The target is a DUF1425 domain-containing protein from an unclassified Nitratiruptor, and the binder is a helical minibinder of 86 residues.

Target sequence: MKRWLIALSVLFLLTGCAKSVSNETISNPDRNIVKNSYLEQKVEILDHHTRYTNGLLEAMVQLHNKTKDFQDLEYRFIWLDSDGFVAEKEPWQPLTLNGLETTQVNSIAHTPNATDFKFEIRQKQ

Starting binder sequence: VPGDRRRSNEITDESLFREQLQILQNLQRQLQQVQQQLQQNRRRSSSSSRRRRRRRRRRQRQLQQQQQQLQQRIQRGQQQLLLLYS

Co-folded model of the target and the binder:
């Protein structure tokens, strides 16, 4: 299958984590962003970051529609514990981006076990 | 993973599953290393100095705590992986 792409991503993630341990704040874009390659041509993730709100992890993702056409999308946040296991999977939520629109979406984990996140975005089915 | 009935996001779900498996395998390797260190730490002679024996006992407790923590983390990860695919 596509073992070379997966193996490459895993190796870099392990190396990065071992090196820093302290507060590499959140911006591992390959780890935090999950979308198919077709969507990469149409929608861009400009930025993402986290903070703690009342002891719970909040994540914020800034999106940009690179095309002149509106995009009918769905997104979700997947919350990870300190080991990287999935602690919570949110349901898919609708999102429409007008042509060239930039917007921000955010969510707050419902469990204090969450210390990281993944953001998934897809075309609406 | 319904890999046979692919939607546009099944590649994403498959990569998430593989990432979770790699995390589990990494934790299992760390557990094996801690278990080997526990065996090495127990094989030392008792003829060492009093200071070295105290360090060895402290290291023994530290390694046992790491072993218990790794076992719990692996067990939790296995449970989360099952829930992810239920």
């Amino acid at each position: 299958m596509k073992r070379w792409l997966i193996a490459l991503s895993v190796l870099f993630l392990l190396t990065g984590c071992a090196k820093s341990v302290s507060n590499e704040t959140i911006s591992n874009p390959d780890r935090n962003i999950v979308k198919n390659s077709y969507l990469e041509q149409k929608v861009e993730i400009l930025d993402h970051h986290t903070r703690y709100t009342n002891g719970l992890l909040e994540a914020m993702v800034q999106l940009h529609n690179k095309t002149k056409d509106f995009q009918d999308l769905e997104y979700r946040f997947i919350w990870l514990d300190s080991d990287g296991f999935v602690a919570e999977k949110e349901p898919w939520q609708p999102l429409t981006l007008n042509g060239l629109e930039t917007t921000q979406v955010n969510s707050i984990a419902h469990t204090p076990n969450a210390t990281d996140f993944k953001f998934e975005i897809r075309q609406k089915q | 993973v319904p890999g046979d009935r692919r939607r546009s996001n099944e590649i994403t779900d498959e990569s998430l599953f593989r990432e979770q498996l790699q995390i589990l395998q990494n934790l299992q390797r760390q557990l094996q290393q801690v278990q080997q260190q526990l065996q090495q730490n127990r094989r030392r002679s008792s003829s060492s100095s009093r200071r070295r024996r105290r360090r060895r006992r402290r290291r023994q407790r530290q390694l046992q705590q790491q072993q218990q923590q790794l076992q719990q983390r692996i067990q939790r990860g296995q449970q989360q992986l099952l829930l992810l695919y239920s």

The site centres on a target loop running from D83 to V86, together with strands that carry R76, K89, K118, E120 and R122. In the starting design, the binder's first helix lays I23, L24 and L27 against target F85, while its Q20 hydrogen-bonds to the loop's backbone. The second helix brings binder R73 and R76 into salt bridges with target D83.

All structures and binding outcomes here are predictions made by computer, not measurements. Each step alters the binder and is compared with the reference, the best design up to that point.

## Step 1: position 76

Changing R to V at position 76 is predicted to be neutral. This second-helix arginine forms a salt bridge with target D83, whereas valine makes no lasting contact. The bridge appears dispensable, perhaps because binder R73 pairs with the same aspartate. The starting design remains the reference.

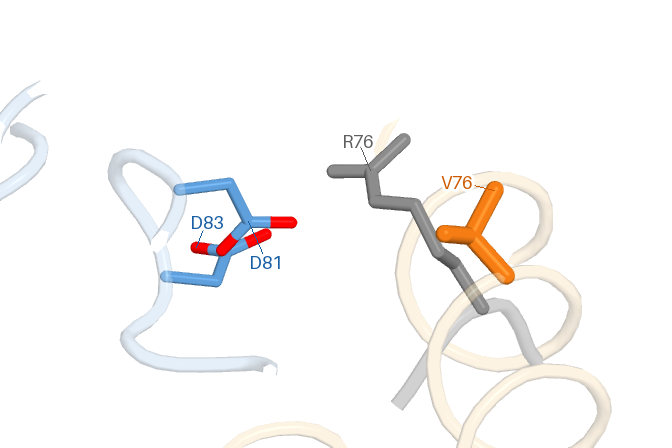
R to V at position 76 near target D81 and D83, with the old side chain gray, the new one orange and target residues blue. In every panel, a dashed line is a polar contact in that particular model; some don't hold up in repeat predictions, and the text doesn't count them.

## Step 2: positions 18, 27 and 80

Together, R to F at position 18, L to M at position 27 and Q to Y at position 80 leave computed binding about level. Neither residue at 18 engages the target, and methionine preserves leucine's contact with target F85. On the second helix, tyrosine keeps glutamine's contact with F85, reaches target D81 and A87, and hydrogen-bonds to N113. The wider footprint brings no net gain, and the changes are dropped.

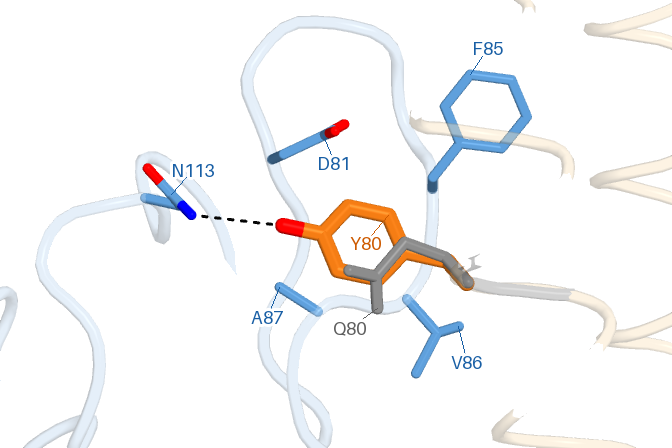
Q to Y at position 80 among target D81, F85, V86, A87 and N113, with the old binder overlaid on the new pose.

## Step 3: position 8

S to T at position 8 is expected to have little effect on affinity and is not kept. Both small hydroxyl side chains, early in the first helix, only graze target N36, so the added methyl group seems to find nothing to cover.

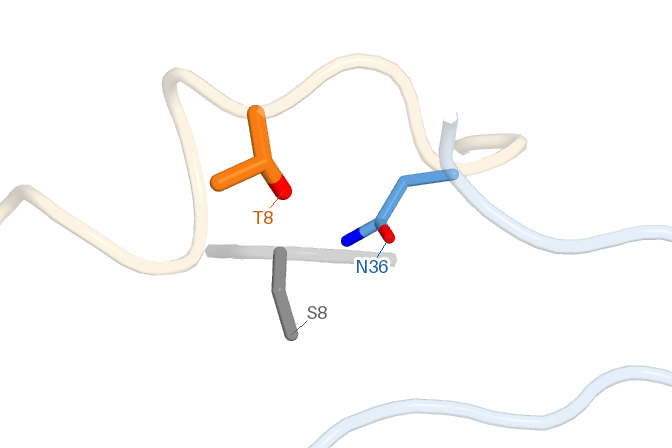
S to T at position 8 beside target N36, with the old binder overlaid on the new pose.

## Step 4: positions 27 and 73

With L to E at position 27 and R to Q at position 73, predicted binding is far weaker, and the pair is discarded. The variant cannot be placed reliably on the target. In the reference, leucine rests against target F85 and arginine pairs with target D83. Glutamate would bring a charge to an aromatic surface and glutamine would remove a salt bridge, so either or both could be responsible.

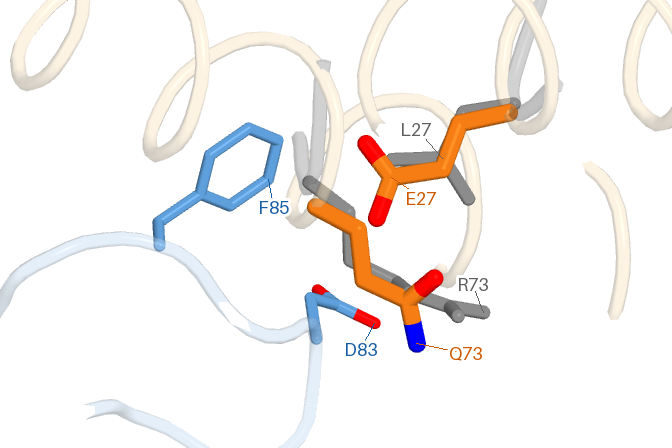
R to Q at position 73 and L to E at position 27, overlaid on the earlier pose near target D83 and F85.

## Step 5: position 12

T to A at position 12 is expected to enhance affinity, and this variant becomes the reference. Threonine, on the first helix, lies against target V34 and E120, while alanine has no persistent partner. The lost contacts do not themselves explain the gain. The binder moves somewhat, so a smaller residue may let it settle better, and alanine also favors a helix more than the branched threonine does.

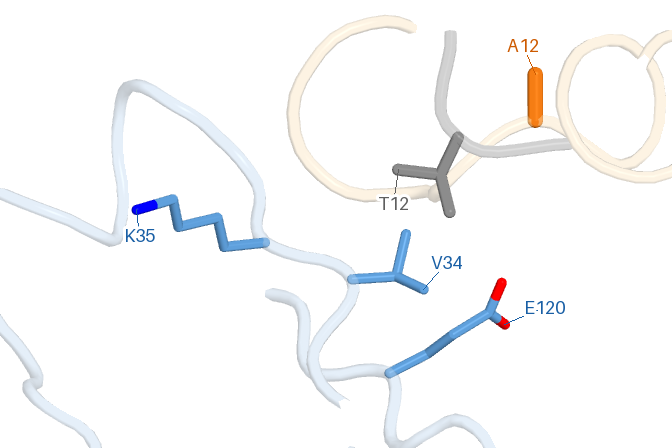
T to A at position 12 with target V34, K35 and E120.

## Step 6: position 73

Computed binding goes down with R to N at position 73, so arginine stays. Asparagine still touches target D83 but, being neutral, cannot form the salt bridge. The binder also moves, and its L16 loses contact with target K118. This isolated change suggests that the long, positive side chain at 73 is useful.

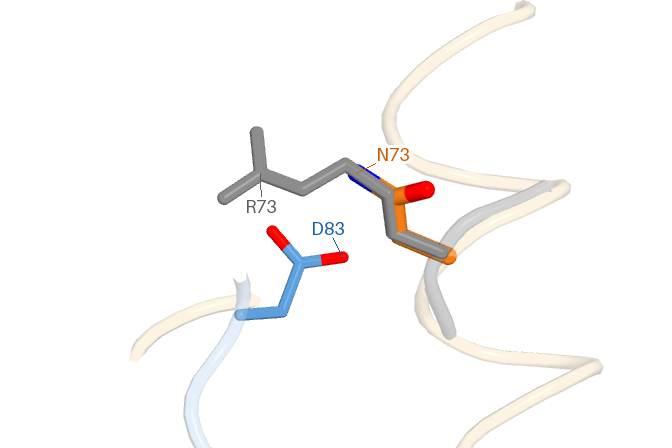
R to N at position 73 beside target D83, with the old binder overlaid on the new pose.

## Step 7: positions 20, 27 and 73

The combination of Q to M at position 20, L to M at position 27 and R to Y at position 73 is predicted to be strongly deleterious and is rejected. No dependable complex emerges. Methionine cannot reproduce glutamine's hydrogen bonds to the backbone of target G84 and V86, and tyrosine cannot form a salt bridge with target D83. These are likelier causes than binder M27, which is tolerated in step 2.

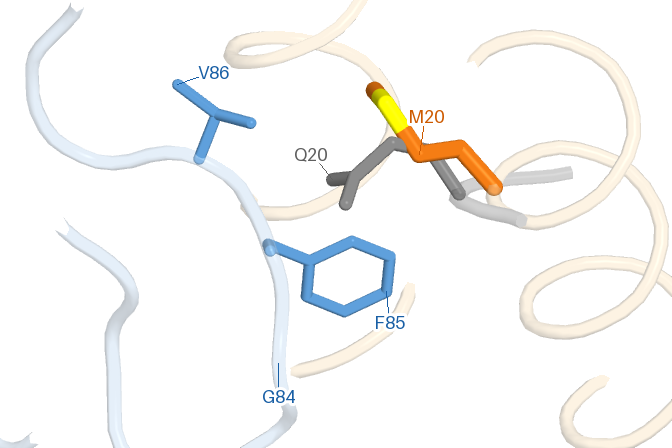
Q to M at position 20, overlaid on the earlier pose with target G84, F85 and V86.

## Step 8: positions 6, 10 and 13

R to K at position 6, E to K at position 10 and D to V at position 13 are together expected to hurt binding, and the reference stands. Positions 6 and 10 stay free of regular contact. Binder D13 forms salt bridges with target R76 and K89, whereas valine merely brushes target E120. The binder's N-terminal end gains contact with target Y38 and Q123, but its L16 leaves target I78 and V86, and its Q20 leaves target F85. Loss of the acidic anchor is a plausible, though not isolated, cause.

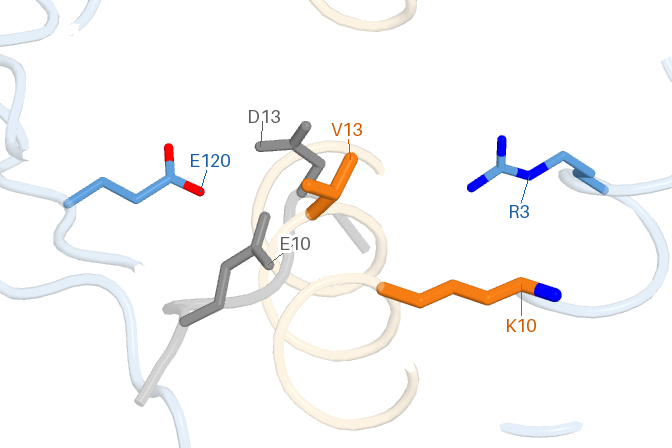
D to V at position 13 and E to K at position 10 with target R3 and E120, the old binder overlaid on the new pose.

## Step 9: position 19

E to L at position 19 leaves predicted binding essentially unchanged and is not adopted. Glutamate's salt bridge with target K118 gives way to a glancing contact, and the binder takes up a different orientation. The bridge may contribute little, or the new arrangement may compensate for it.

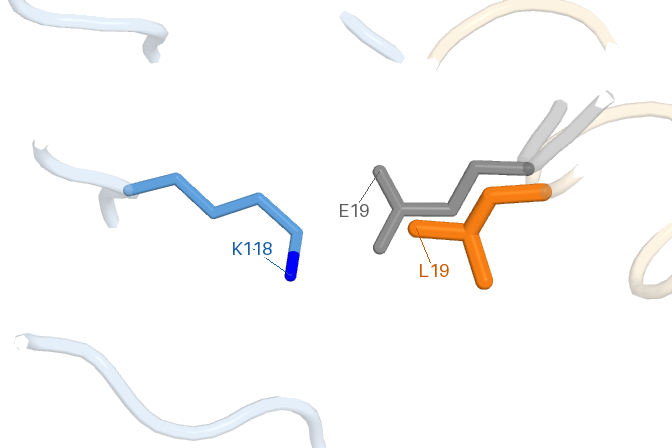
E to L at position 19 beside target K118, with the old binder overlaid on the new pose.

## Step 10: position 19 again

The change of E to Q at position 19 is predicted to be neutral, and glutamate is retained. Glutamine has a similar shape without the charge and only skims target K118, which also parts from binder L16. With step 9, this suggests that the salt bridge is optional.

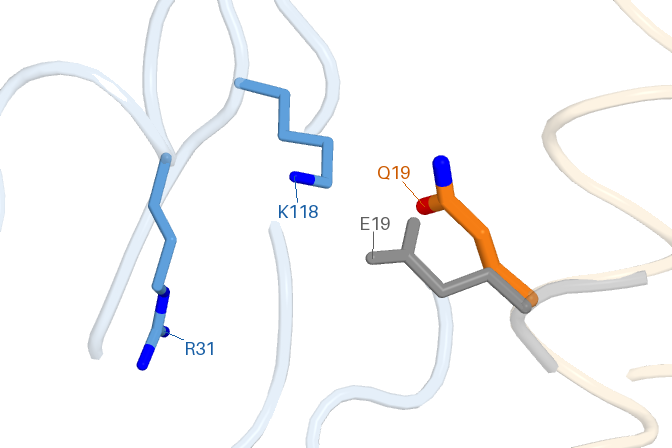
E to Q at position 19 with target R31 and K118.

## Step 11: positions 9, 10 and 77

After N to G at position 9, E to S at position 10 and G to L at position 77, computed binding falls sharply, and the set is dropped. The binder's placement becomes uncertain, and the old contacts explain little: binder N9 grazes target R122, binder G77 grazes target F85, and binder E10 has no regular partner. Glycine might loosen the first helix, or leucine on the second might crowd F85.

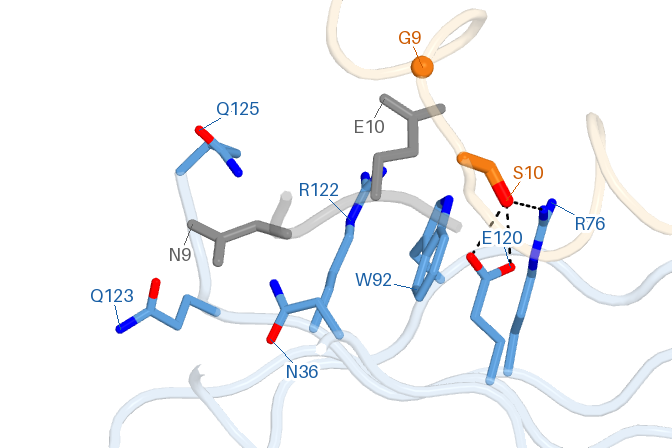
E to S at position 10 and N to G at position 9 with target N36, R76, W92, E120, R122, Q123 and Q125.

## Step 12: positions 16, 23 and 73

L to D at position 16, I to P at position 23 and R to K at position 73 are expected to reduce affinity greatly and are not kept. The bound arrangement is unresolved. In the reference, binder L16 lies against target I78, V86 and K118, a largely nonpolar setting that would suit aspartate poorly. Proline could distort the helix where isoleucine meets target G84 and F85. Lysine at least preserves the charge facing target D83, but the effects cannot be separated.

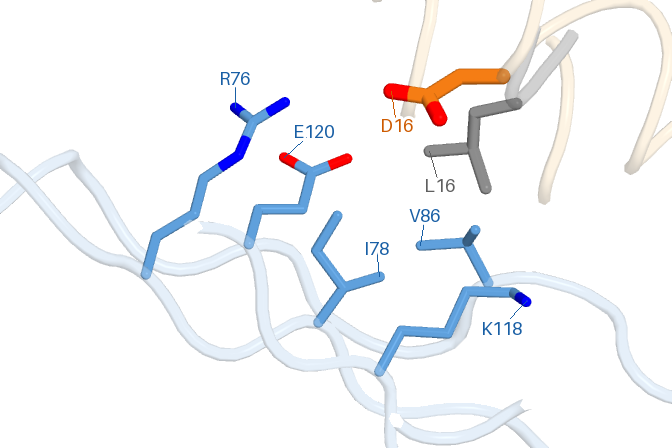
L to D at position 16, overlaid on the earlier pose with target R76, I78, V86, K118 and E120.

## Step 13: positions 6, 23 and 84

Predicted binding is weaker with R to Q at position 6, I to K at position 23 and L to F at position 84, so the reference holds. Glutamine makes a faint new contact with target Q125, and lysine, like isoleucine, meets target G84 and F85. Phenylalanine adds target A87 and E88 to leucine's contacts with V86 and K89. The start of the first helix also gains contacts, but binder L16 lifts away from target I78 and V86. That loss, or a charge beside F85, may outweigh the additions.

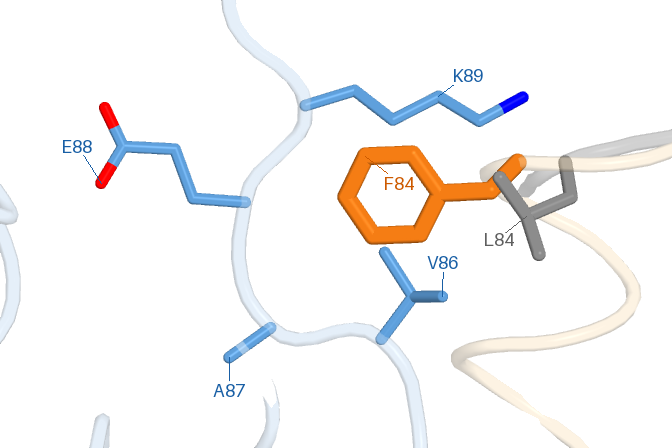
L to F at position 84 with target V86, A87, E88 and K89, the old binder overlaid on the new pose.

## Step 14: position 9

N to A at position 9 is expected neither to help nor to hurt, and asparagine remains. Both residues make only marginal contact with target R122, so the amide seems to contribute little in this reference.

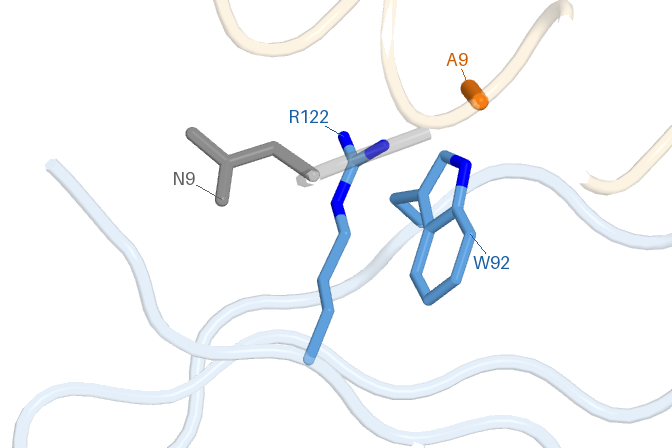
N to A at position 9 near target W92 and R122, with the old binder overlaid on the new pose.

## Step 15: positions 23 and 27

With I to L at position 23 and L to F at position 27, computed binding goes up, and both changes enter the reference. Leucine retains isoleucine's contacts with target G84 and F85. Phenylalanine keeps the contact with F85 and extends to target D83, although binder L16 loses target K118. The pair may cover the loop more fully while staying hydrophobic, but neither change can be credited alone.

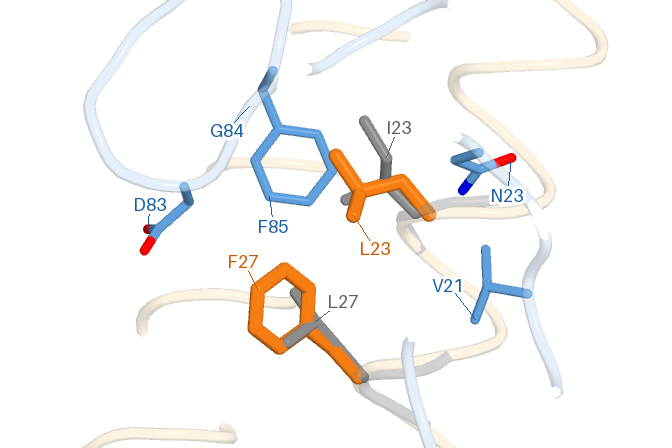
I to L at position 23 and L to F at position 27 with target V21, N23, D83, G84 and F85, the old binder overlaid on the new pose.

## Step 16: positions 12, 20 and 22

A to Q at position 12, Q to I at position 20 and Q to R at position 22 are predicted to be highly deleterious and are discarded. Alanine, by now lightly touching target R76, W92, E120 and R122, gives way to a glutamine lying against W92. Position 22 stays out of the interface. Isoleucine still meets target F85 but loses the hydrogen bonds to the backbone of G84 and V86.

The second helix gains contacts along the loop, while binder L24 and L84 lose target F85 and K89, respectively. As in step 7, removal of Q20 is a likely cause, though added bulk at 12 may contribute.

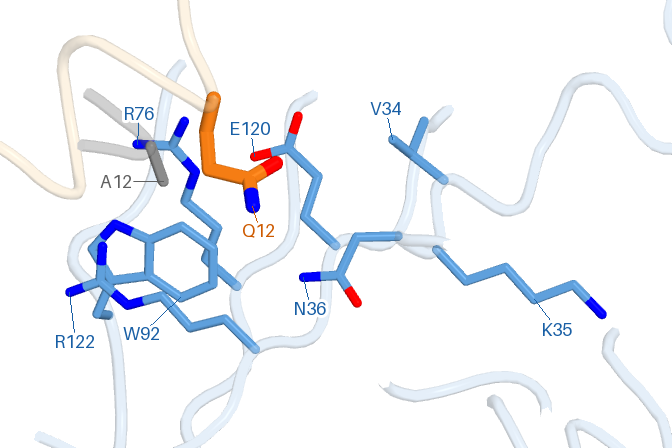
A to Q at position 12 with target V34, K35, N36, R76, W92, E120 and R122.

## Step 17: position 48

Computed binding holds steady with S to A at position 48, which is not carried forward. The position lies in a binder loop, and neither side chain engages the target, consistent with the lack of effect.

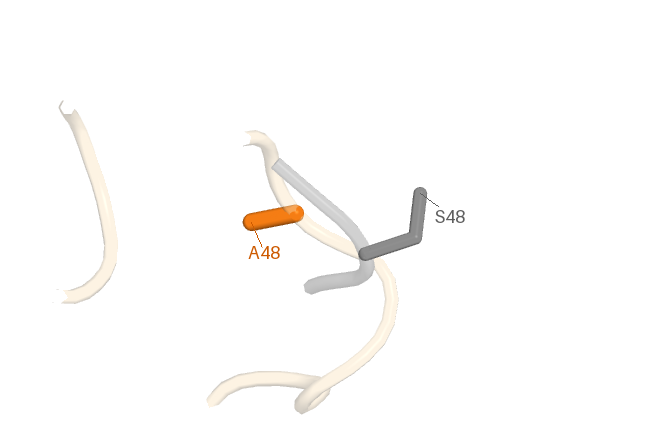
S to A at position 48, with the old binder overlaid on the new pose and no target residue near enough to draw.

## Step 18: positions 8, 26 and 80

S to N at position 8, N to W at position 26 and Q to R at position 80 are together predicted to be beneficial, giving a new reference. Position 8 goes from brushing target R122 and Q125 to a backbone hydrogen bond with R122, while position 26 has no stable partner before or after. Arginine keeps glutamine's contact with target F85, adds A87 and forms a salt bridge with D81. Binder L81 and L84 also gain contact with target F85 and V86, respectively.

Tyrosine at 80 reaches the same patch without benefit in step 2, which hints that the positive charge matters, although neither step isolates this position.

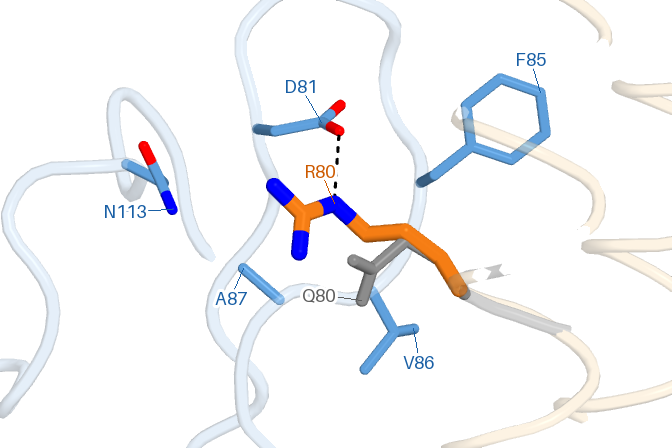
Q to R at position 80 among target D81, F85, V86, A87 and N113, with the old binder overlaid on the new pose.

## Step 19: position 5

R to K at position 5 makes no appreciable difference to predicted affinity, and the reference is unchanged. Lysine preserves the salt bridge with target E74, so either positive residue appears adequate. Arginine's close approach to the similarly charged target R122 disappears without evident benefit.

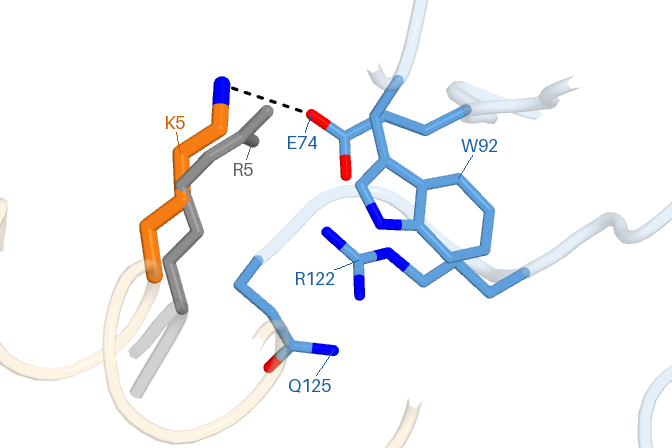
R to K at position 5 with target E74, W92, R122 and Q125.

## The resulting design and what the target favors

The best design is that of step 18, with predicted binding far stronger than at the start and a confidently modelled interface. Its new residues are N8, A12, L23, W26, F27 and R80.

Final binder sequence: VPGDRRRNNEIADESLFREQLQLLQWFQRQLQQVQQQLQQNRRRSSSSSRRRRRRRRRRQRQLQQQQQQLQQRIQRGQQRLLLLYS

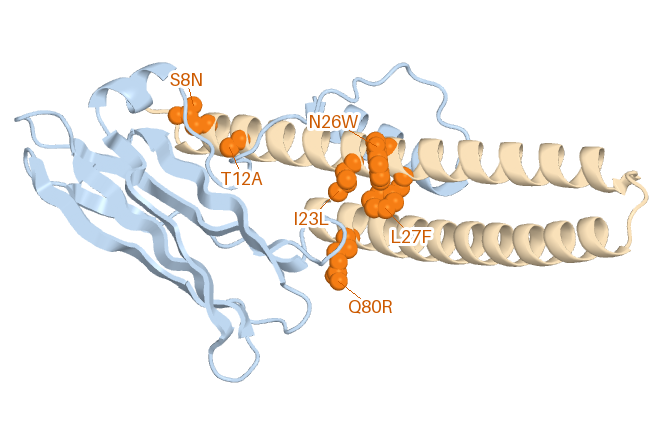
The whole final complex, with the target pale blue, the binder pale orange and side chains that differ from the start as orange spheres.

The predictions favor a hydrophobic cluster around target F85, supplied by binder L23, L24, F27 and L81, with L16 and L84 covering neighbouring target V86. Within this cluster they favor glutamine at 20, whose amide can hydrogen-bond to the loop's backbone. Around it they favor complementary charges: arginines at 73 and 80 for target D83 and D81, and aspartate at 13 for target R76 and K89. A small residue is preferred at 12. Only the preferences at 12 and 73 rest on single changes, and the others are inferred from combinations and contacts.

Binder positions 5, 19, 48 and 76 tolerate the replacements tried, and extra contacts alone do not ensure better computed binding. The predictions argue against removing Q20, R73 or D13, placing charges at 16, 23 or 27, or introducing proline or glycine along the contacting stretch of the first helix.